Interviewer: What is the target, and where is the site?

Designer: It is a PIN domain-containing protein from Bacteroidota, possibly just one domain of it. The site is mostly helical, with hydrophobic side chains among charged and polar ones.

Interviewer: The target sequence is: MGFKNIFLDTNILVDIVANRLPFSKNVILIFDYCERHKIKMYSSSHSIATMHYIAKRVVDEKELRSIIEDLLDTISIIAVTESILKKSLKSSHKDFEDAIQIITAQSINTMDCIITRDLKDFKFSEISVFTPDEFLNIITK

The starting antibody Fv, numbered sequentially along each chain, is: VH: QVQLQESGPGLVKPSQTLSLTCSFSGFSRDSLDLTFGWIRQPSGKGLEWLAHILSERFIFYNPSLKSRLTISKDTSKNQVSLKITSVTAADTAVYFCAHIDFLPLSFVYWGQGTLVTVSS VL: DIQMTQSTSSLSASVGDRVTITCRASQSISNYLNWYQQKPGKAVKLLIYYASNLQSGVPSRFSGSGSGTDYTLTISSLQQEDFATYFCQQGYDYPLTFGQGTKLEIK

Predicted structure:
């Protein structure tokens, strides 16, 4: 039984866009696998903006915007709404930015997991959280 | 029973476009990694990586040749293609198709190679 | 670009010898080092991937070792069919690059 819907944290988007080996290899394989197997990939409007801010330090702006355009054609973006922000403020998650990401992922009832390099940032998530390596191991058994 | 077979023109005139095709078989549809690429070897010389492709989104070119290279993959036909524009005598080589394991970036299975000569 | 150097271009040996072939990267490549065997008229064969992992179907007399910038291919007891040219290749960063090769010849 497979995954149908996954949420990509900001650092996964940075890895795709910045193409920094060896960190990007596992993420690239995940992206390709999900496209071939019709696994719907999500991220947040916050993650796109933050990824652009981080990646512009190493990627030319024209190239970066072309990559983001292609990414938006492939993944579904969940808007960070006032409701999500209010729920994030009331949550038990210590870091507000992490709370926003978790609550955003949870706003899709069928969300199966969150993919991030930093598991400890998501330790209070009700949705399963995996690193890229962990996710690859699960889907290849 | 993995098989890779290159097909090419043999002889190409300078300034023309070199077109190569690789037919592949014996790969599982469920394979995590269907990355294919091209390597060339001029007579008596070393190996030069040219390009590889995982998907239309993930294409990688040797920067020294990028402006002249186009790689594509058609999984419905089990084919990978390479075009090299504006060829010169320096492009004379044996051209190999290979399957790449993307994680170690190793060339796991190679075709026999096809000789392409650029001659006026 | 990461330059791969095989300091020995040709090496003579006899059947039964222990042979080592060395490869040095111009920077650390974190074990992303692969070894290949090439014979005239034959498809190139992957021998070792990720510095030390033996590819399926390759005889156990082949082994790889090393770390950082320095890597070694070892053939523990040379056989007649092992006379060939051996290449190292790094998979750490683009462009992917090969060493110039070491030809192993009959002494």
């Amino acid at each position: 039984m497979g995954f149908k819907n996954i949420f990509l944290d900001t650092n996964i988007l940075v890895d795709i866009v910045a193409n920094r080996l060896p960190f990007s290899k596992n993420v690239i394989l995940i992206f390709d696998y999900c496209e071939r197997h019709k696994i719907k990939m999500y991220s947040s409007s916050h993650s796109i903006a933050t990824m652009h801010y981080i990646a512009k330090r190493v990627v030319d702006e024209k190239e970066l915007r072309s990559i983001i355009e292609d990414l938006l054609d492939t993944i579904s973006i969940i808007a960070v709404t006032e409701s999500i922000l209010k729920k994030s403020l009331k949550s038990s998650h210590k870091d507000f930015e992490d709370a926003i990401q978790i609550i955003t992922a949870q706003s899709i009832n069928t969300m199966d997991c969150i993919i991030t390099r930093d598991l400890k940032d998501f330790k209070f998530s009700e949705i399963s959280v995996f690193t890229p390596d962990e996710f690859l191991n699960i889907i290849t058994k | 029973q993995v098989q890779l077979q290159e097909s090419g023109p043999g002889l190409v005139k300078p300034s023309q476009t070199l077109s190569l095709t690789c037919s592949f078989s014996g790969f599982s549809r469920d394979s995590l990694d269907l990355t294919f690429g091209w390597i060339r070897q001029p007579s008596g010389k070393g190996l030069e990586w040219l390009a590889h492709i995982l998907s239309e989104r993930f294409i990688f070119y040797n920067p020294s040749l990028k402006s002249r290279l186009t790689i594509s993959k058609d999984t419905s036909k089990n084919q990978v293609s390479l075009k090299i524009t504006s060829v010169t005598a320096a492009d004379t080589a044996v051209y190999f198709c290979a399957h790449i394991d993307f994680l170690p970036l190793s060339f796991v299975y190679w075709g026999q190679g096809t000789l392409v000569t650029v001659s006026s | 670009d990461i330059q791969m150097t095989q300091s020995t271009s040709s090496l003579s040996a006899s059947v039964g010898d222990r042979v080592t072939i060395t490869c040095r990267a111009s920077q650390s490549i974190s074990n992303y080092l692969n070894w290949y065997q090439q014979k005239p008229g034959k498809a190139v064969k992957l021998l070792i991937y990720y510095a030390s992992n033996l590819q399926s179907g390759v005889p156990s007399r082949f082994s790889g070792s090393g770390s950082g910038t320095d890597y070694t291919l070892t053939i523990s007891s040379l056989q007649q069919e092992d006379f060939a040219t051996y290449f190292c290749q790094q998979g750490y960063d683009y462009p992917l690059t090969f060493g110039q090769g070491t030809k192993l010849e009959i002494k």

What kind of evidence do we have?

Designer: All the structures and binding outcomes here are computed predictions, and none is measured.

Interviewer: The first candidate combines heavy-chain S31D and L103R with light-chain Y92R. What happens?

Designer: Originally, the heavy-chain S31 backbone hydrogen-bonds to target R36, heavy-chain L103 rests against target K25, N26 and L29, and light-chain Y92 grazes target L21. The set is expected to help and becomes the parent sequence. Heavy-chain R103 forms a salt bridge with target D133, hydrogen-bonds to N26 and lies against L29 and L136. The other swapped positions keep their contacts, so this arginine's reach and charge probably explain the gain, though it is not isolated.

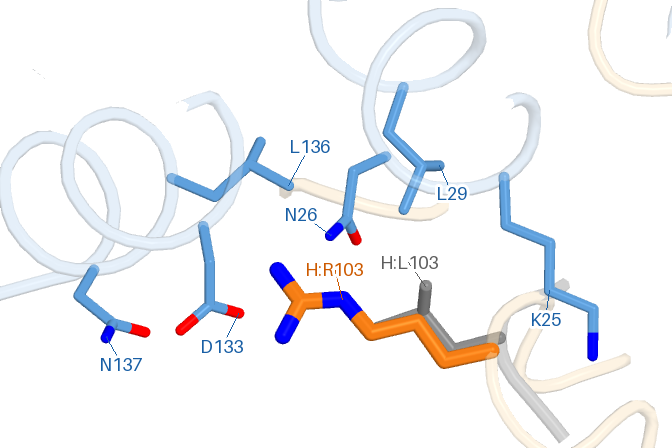
Heavy-chain L103R, with the old side chain gray, the new one orange, and target K25, N26, L29, D133, L136 and N137 blue. Here and below, any dashes link polar atoms that lie close in one sampled model; a bond that most other predictions lack is treated as absent in the text.

Interviewer: What about heavy-chain F102Q and L105S?

Designer: The phenylalanine lies across target K25, I28 and L29, and the leucine touches K25. Predicted binding is improved, so both swaps carry forward. Heavy-chain Q102 only brushes those residues, while S105 hydrogen-bonds to target K25. Elsewhere, heavy-chain F60 meets target I28, and heavy-chain R103 bonds to target N137. Polar neighbors may suit the lysine's charged tip better.

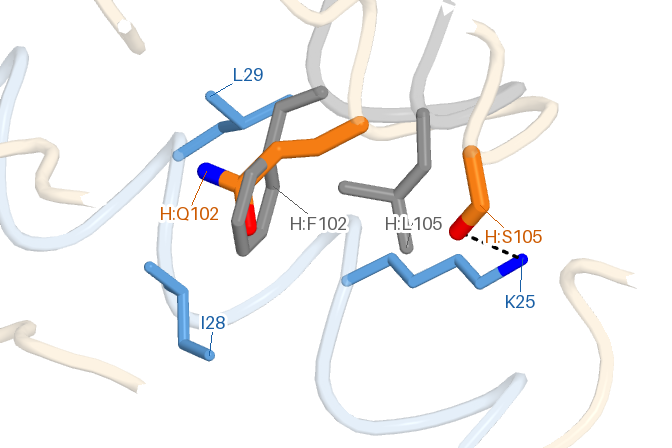
Heavy-chain F102Q and L105S beside target K25, I28 and L29.

Interviewer: And heavy-chain D30W and S55Y with light-chain Y32L?

Designer: Heavy-chain D30 contacts target H37, heavy-chain S55 skims target D32, and light-chain Y32 sits against target P22. This is predicted to be very harmful, and the parent sequence stays. No reliable binding arrangement emerges, so crowding by the larger rings is only a guess.

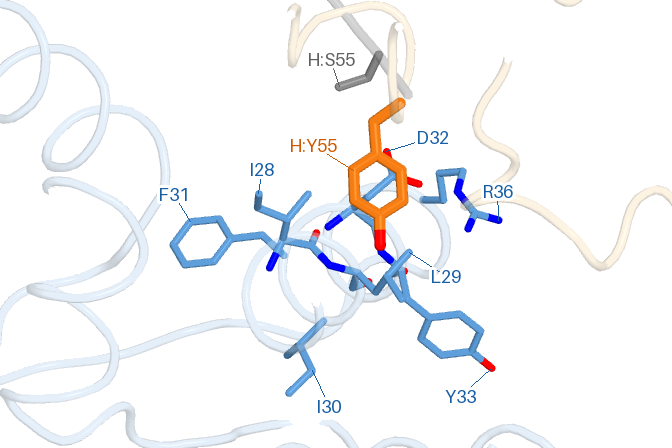
Heavy-chain S55Y overlaid on the parent pose, near target I28, L29, D32 and R36.

Interviewer: How do heavy-chain R29D and F60L fare with light-chain D93M?

Designer: Heavy-chain R29 has a backbone hydrogen bond with target R36, heavy-chain F60 touches target I28, and light-chain D93 just reaches target L21. Predicted binding is sharply reduced. The antibody's placement becomes uncertain, so the contacts cannot show whether the altered charges or the lost ring matter more.

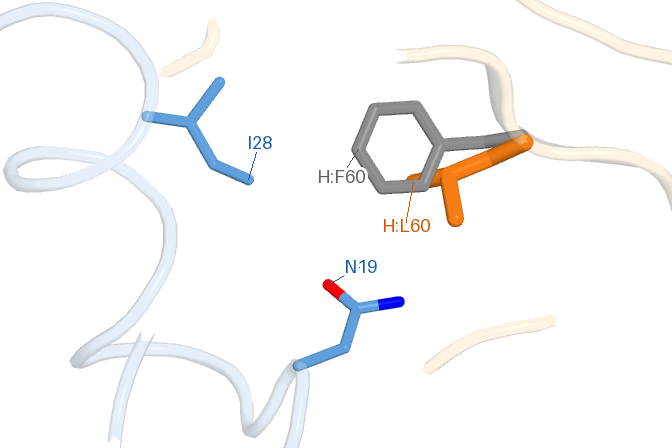
Heavy-chain F60L superimposed on the parent pose, with target N19 and I28.

Interviewer: Suppose heavy-chain R103L and light-chain R92Y restore the starting residues there?

Designer: Heavy-chain R103 has polar links to target N26, D133 and N137, while light-chain R92 grazes target L21 and P22. The reversal is expected to hurt badly. Leucine settles against target K25, N26 and L29, and the tyrosine makes only faint contact. Losing the salt bridge and hydrogen bonds is the likely cost.

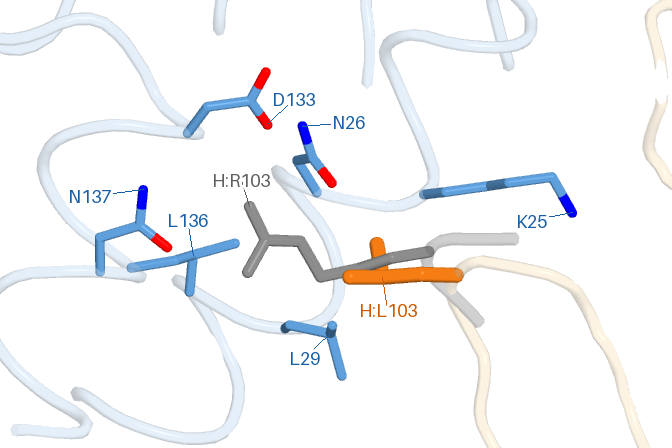
Heavy-chain R103L among target K25, N26, L29, D133, L136 and N137.

Interviewer: What comes of heavy-chain D30S and F58V plus light-chain G91Y?

Designer: Heavy-chain D30 meets target H37, heavy-chain F58 nestles against target I28 and F31, and the light-chain G91 backbone bonds to target K25. Predicted binding is greatly reduced, with no dependable structure of the complex. Valine may be too short for that hydrophobic patch, or tyrosine may not fit where glycine sits.

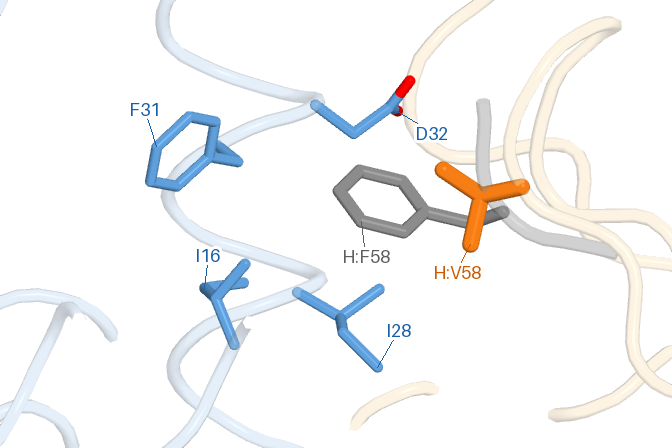
Heavy-chain F58V placed on the parent pose, with target I16, I28, F31 and D32.

Interviewer: Take heavy-chain D30G and L54M with light-chain Y32R. What is the prediction?

Designer: Heavy-chain L54 lies against target I28 and D32, while heavy-chain D30 and light-chain Y32 touch target H37 and P22, respectively. The candidate is predicted to be strongly harmful. Its position on the target is unresolved; added flexibility or lost aromatic packing could be responsible.

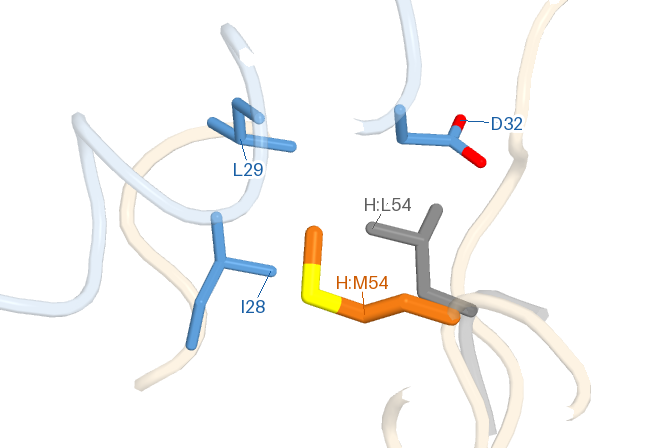
Heavy-chain L54M overlaid on the parent pose, beside target I28, L29 and D32.

Interviewer: What if heavy-chain Q102F accompanies R103L?

Designer: The glutamine skims target K25, I28 and L29, and the arginine pairs with target D133. These swaps are expected to hurt. Both new side chains press against target K25 and L29, but that packing apparently cannot replace the arginine's polar bonds. Light-chain R92 is still present, which points toward heavy-chain position 103 in the earlier reversal too.

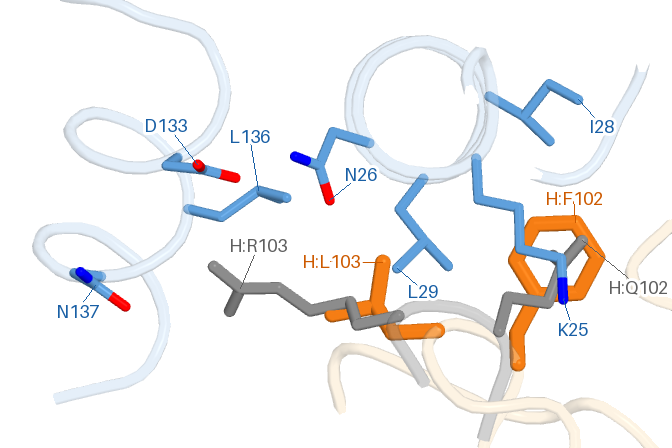
Heavy-chain Q102F and R103L facing target K25, N26, I28, L29 and D133.

Interviewer: And heavy-chain R103L and S105L together with light-chain R92Y?

Designer: Heavy-chain R103 bridges to target D133, heavy-chain S105 bonds to target K25, and light-chain R92 has only glancing contacts. Here predicted binding is much reduced. The tyrosine gains a backbone hydrogen bond to target K25, but heavy-chain L103 merely rests on target K25 and N26, and heavy-chain L105 scarcely reaches that lysine. The missing polar side chains probably outweigh the new bond.

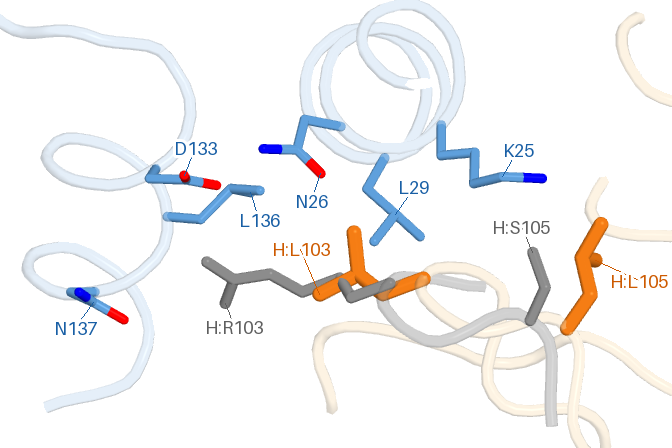
Heavy-chain R103L and S105L near target K25, N26, L29 and D133.

Interviewer: What do heavy-chain P104Y and F107I do?

Designer: The proline brushes target K25, and the phenylalanine has no lasting target contact. The pair is predicted to be helpful and joins the parent sequence. Neither new residue touches the target consistently, so direct contacts do not explain it. Heavy-chain L54 does gain packing with target L29, and light-chain Y32 with target K25, perhaps because the heavy-chain CDR3 loop settles differently.

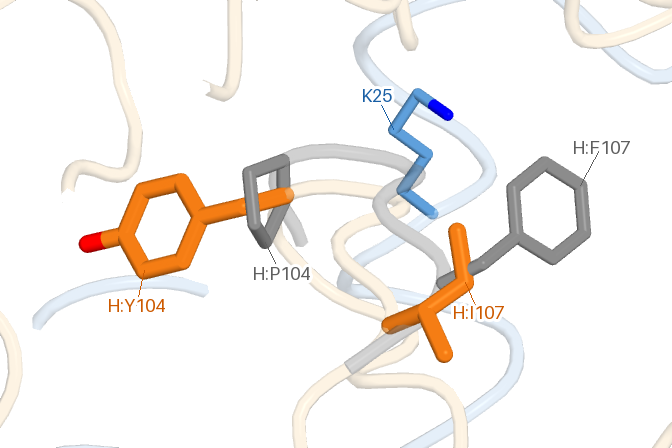
Heavy-chain P104Y and F107I shown with target K25.

Interviewer: How about heavy-chain L54F and F58I?

Designer: The leucine now contacts target I28, L29 and D32, and the phenylalanine covers target I16, I28 and F31. This is expected to hurt severely, and no trustworthy pose results. Both replacements are hydrophobic, which suggests that shape matters at one or both positions.

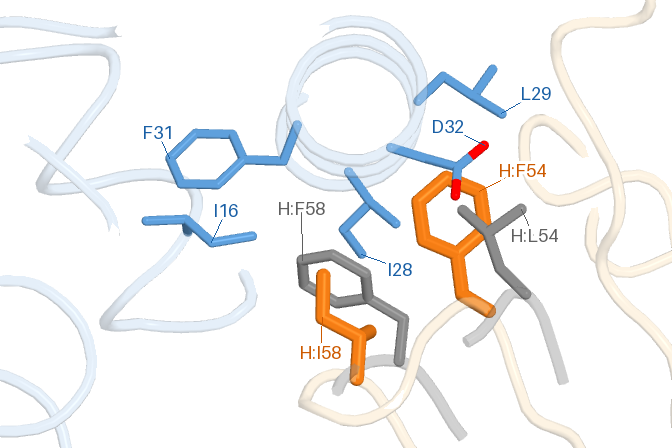
Heavy-chain L54F and F58I with target I16, I28, L29, F31 and D32.

Interviewer: How do heavy-chain R103L and light-chain R92Y behave in the current parent sequence?

Designer: Heavy-chain R103 bonds to target D133 and N137 and lies along L29 and L136; light-chain R92 remains peripheral. Predicted binding is reduced. Leucine returns to target K25, N26 and L29, while the tyrosine finds no steady partner. Again, the lost polar bonds seem the best explanation.

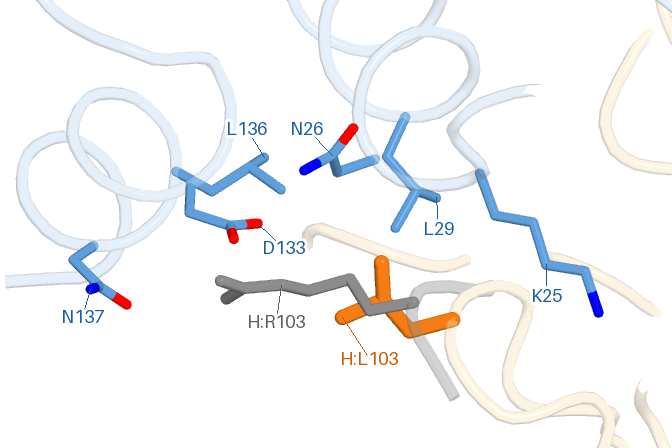
Heavy-chain R103L alongside target K25, N26, L29, D133, L136 and N137.

Interviewer: And heavy-chain Q102H with R103L?

Designer: The glutamine now rests on target L29, and the arginine holds target D133 and N137. The combination is predicted to be very harmful. Histidine contacts target K25, I28 and L29, with a backbone hydrogen bond to K25, but leucine reaches neither of those polar partners. Extra contact near target K25 appears not to compensate.

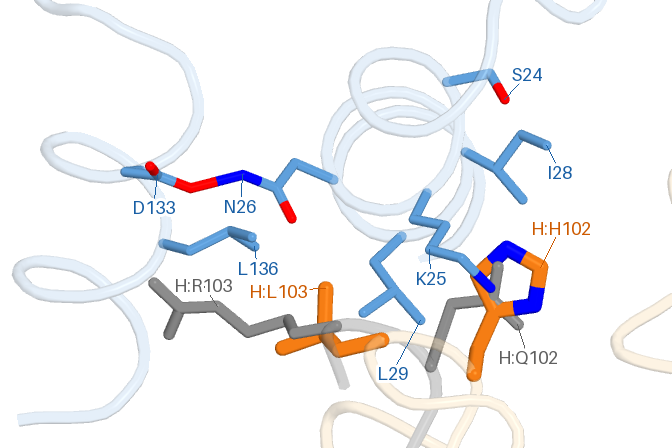
Heavy-chain Q102H and R103L near target K25, N26, I28, L29 and D133.

Interviewer: What follows from heavy-chain D33Y, L54Y and R57H?

Designer: The aspartate and leucine both touch target L29. The arginine forms salt bridges with target E35 and D70, hydrogen-bonds to T74 and lies against F31. Predicted binding is steeply reduced, with no settled placement. Histidine, shorter and mostly neutral, probably cannot keep those bridges, and the tyrosines may crowd the helix.

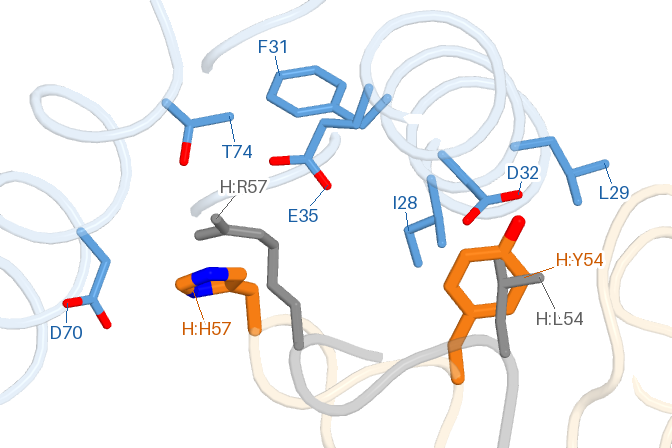
Heavy-chain L54Y and R57H with target I28, L29, F31, D32, E35, D70 and T74.

Interviewer: Which candidate is best overall?

Designer: The one carrying heavy-chain S31D, F102Q, L103R, P104Y, L105S and F107I with light-chain Y92R. Its predicted binding is greatly improved over the start, and its interface is modelled with confidence.

Its sequence is: VH: QVQLQESGPGLVKPSQTLSLTCSFSGFSRDDLDLTFGWIRQPSGKGLEWLAHILSERFIFYNPSLKSRLTISKDTSKNQVSLKITSVTAADTAVYFCAHIDQRYSSIVYWGQGTLVTVSS VL: DIQMTQSTSSLSASVGDRVTITCRASQSISNYLNWYQQKPGKAVKLLIYYASNLQSGVPSRFSGSGSGTDYTLTISSLQQEDFATYFCQQGRDYPLTFGQGTKLEIK

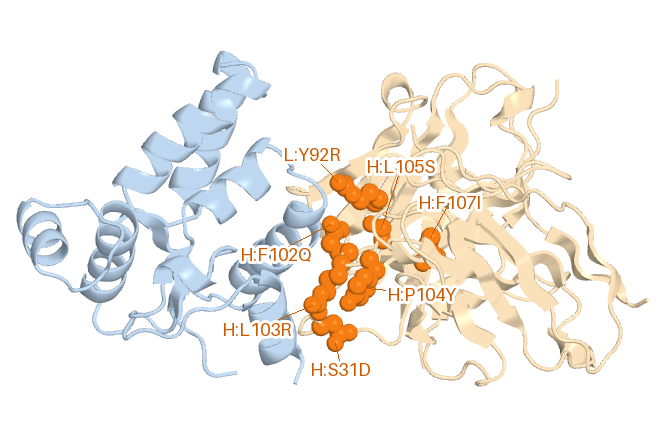
The whole final complex, with the target pale blue, the binder pale orange and side chains that differ from the start as orange spheres.

Interviewer: So what does this target want from a binder?

Designer: The predictions favor a fitted hydrophobic center flanked by arginines. Heavy-chain L54, F58 and F60 cover the patch around target I28, while heavy-chain L32 lies against target L29, Y33 and L136. Heavy-chain R57 pairs with target E35 and D70, and heavy-chain R103 with target D133. Near target K25, they favor polar heavy-chain Q102 and S105, alongside the light-chain G91 backbone and Y32 ring. Heavy-chain Y104 and I107 seem to help indirectly.

They argue most consistently against returning heavy-chain position 103 to leucine. Reshaping heavy-chain positions 54 and 58 or giving up R57 also looks unfavorable, though those swaps always come with others, so their individual costs remain uncertain.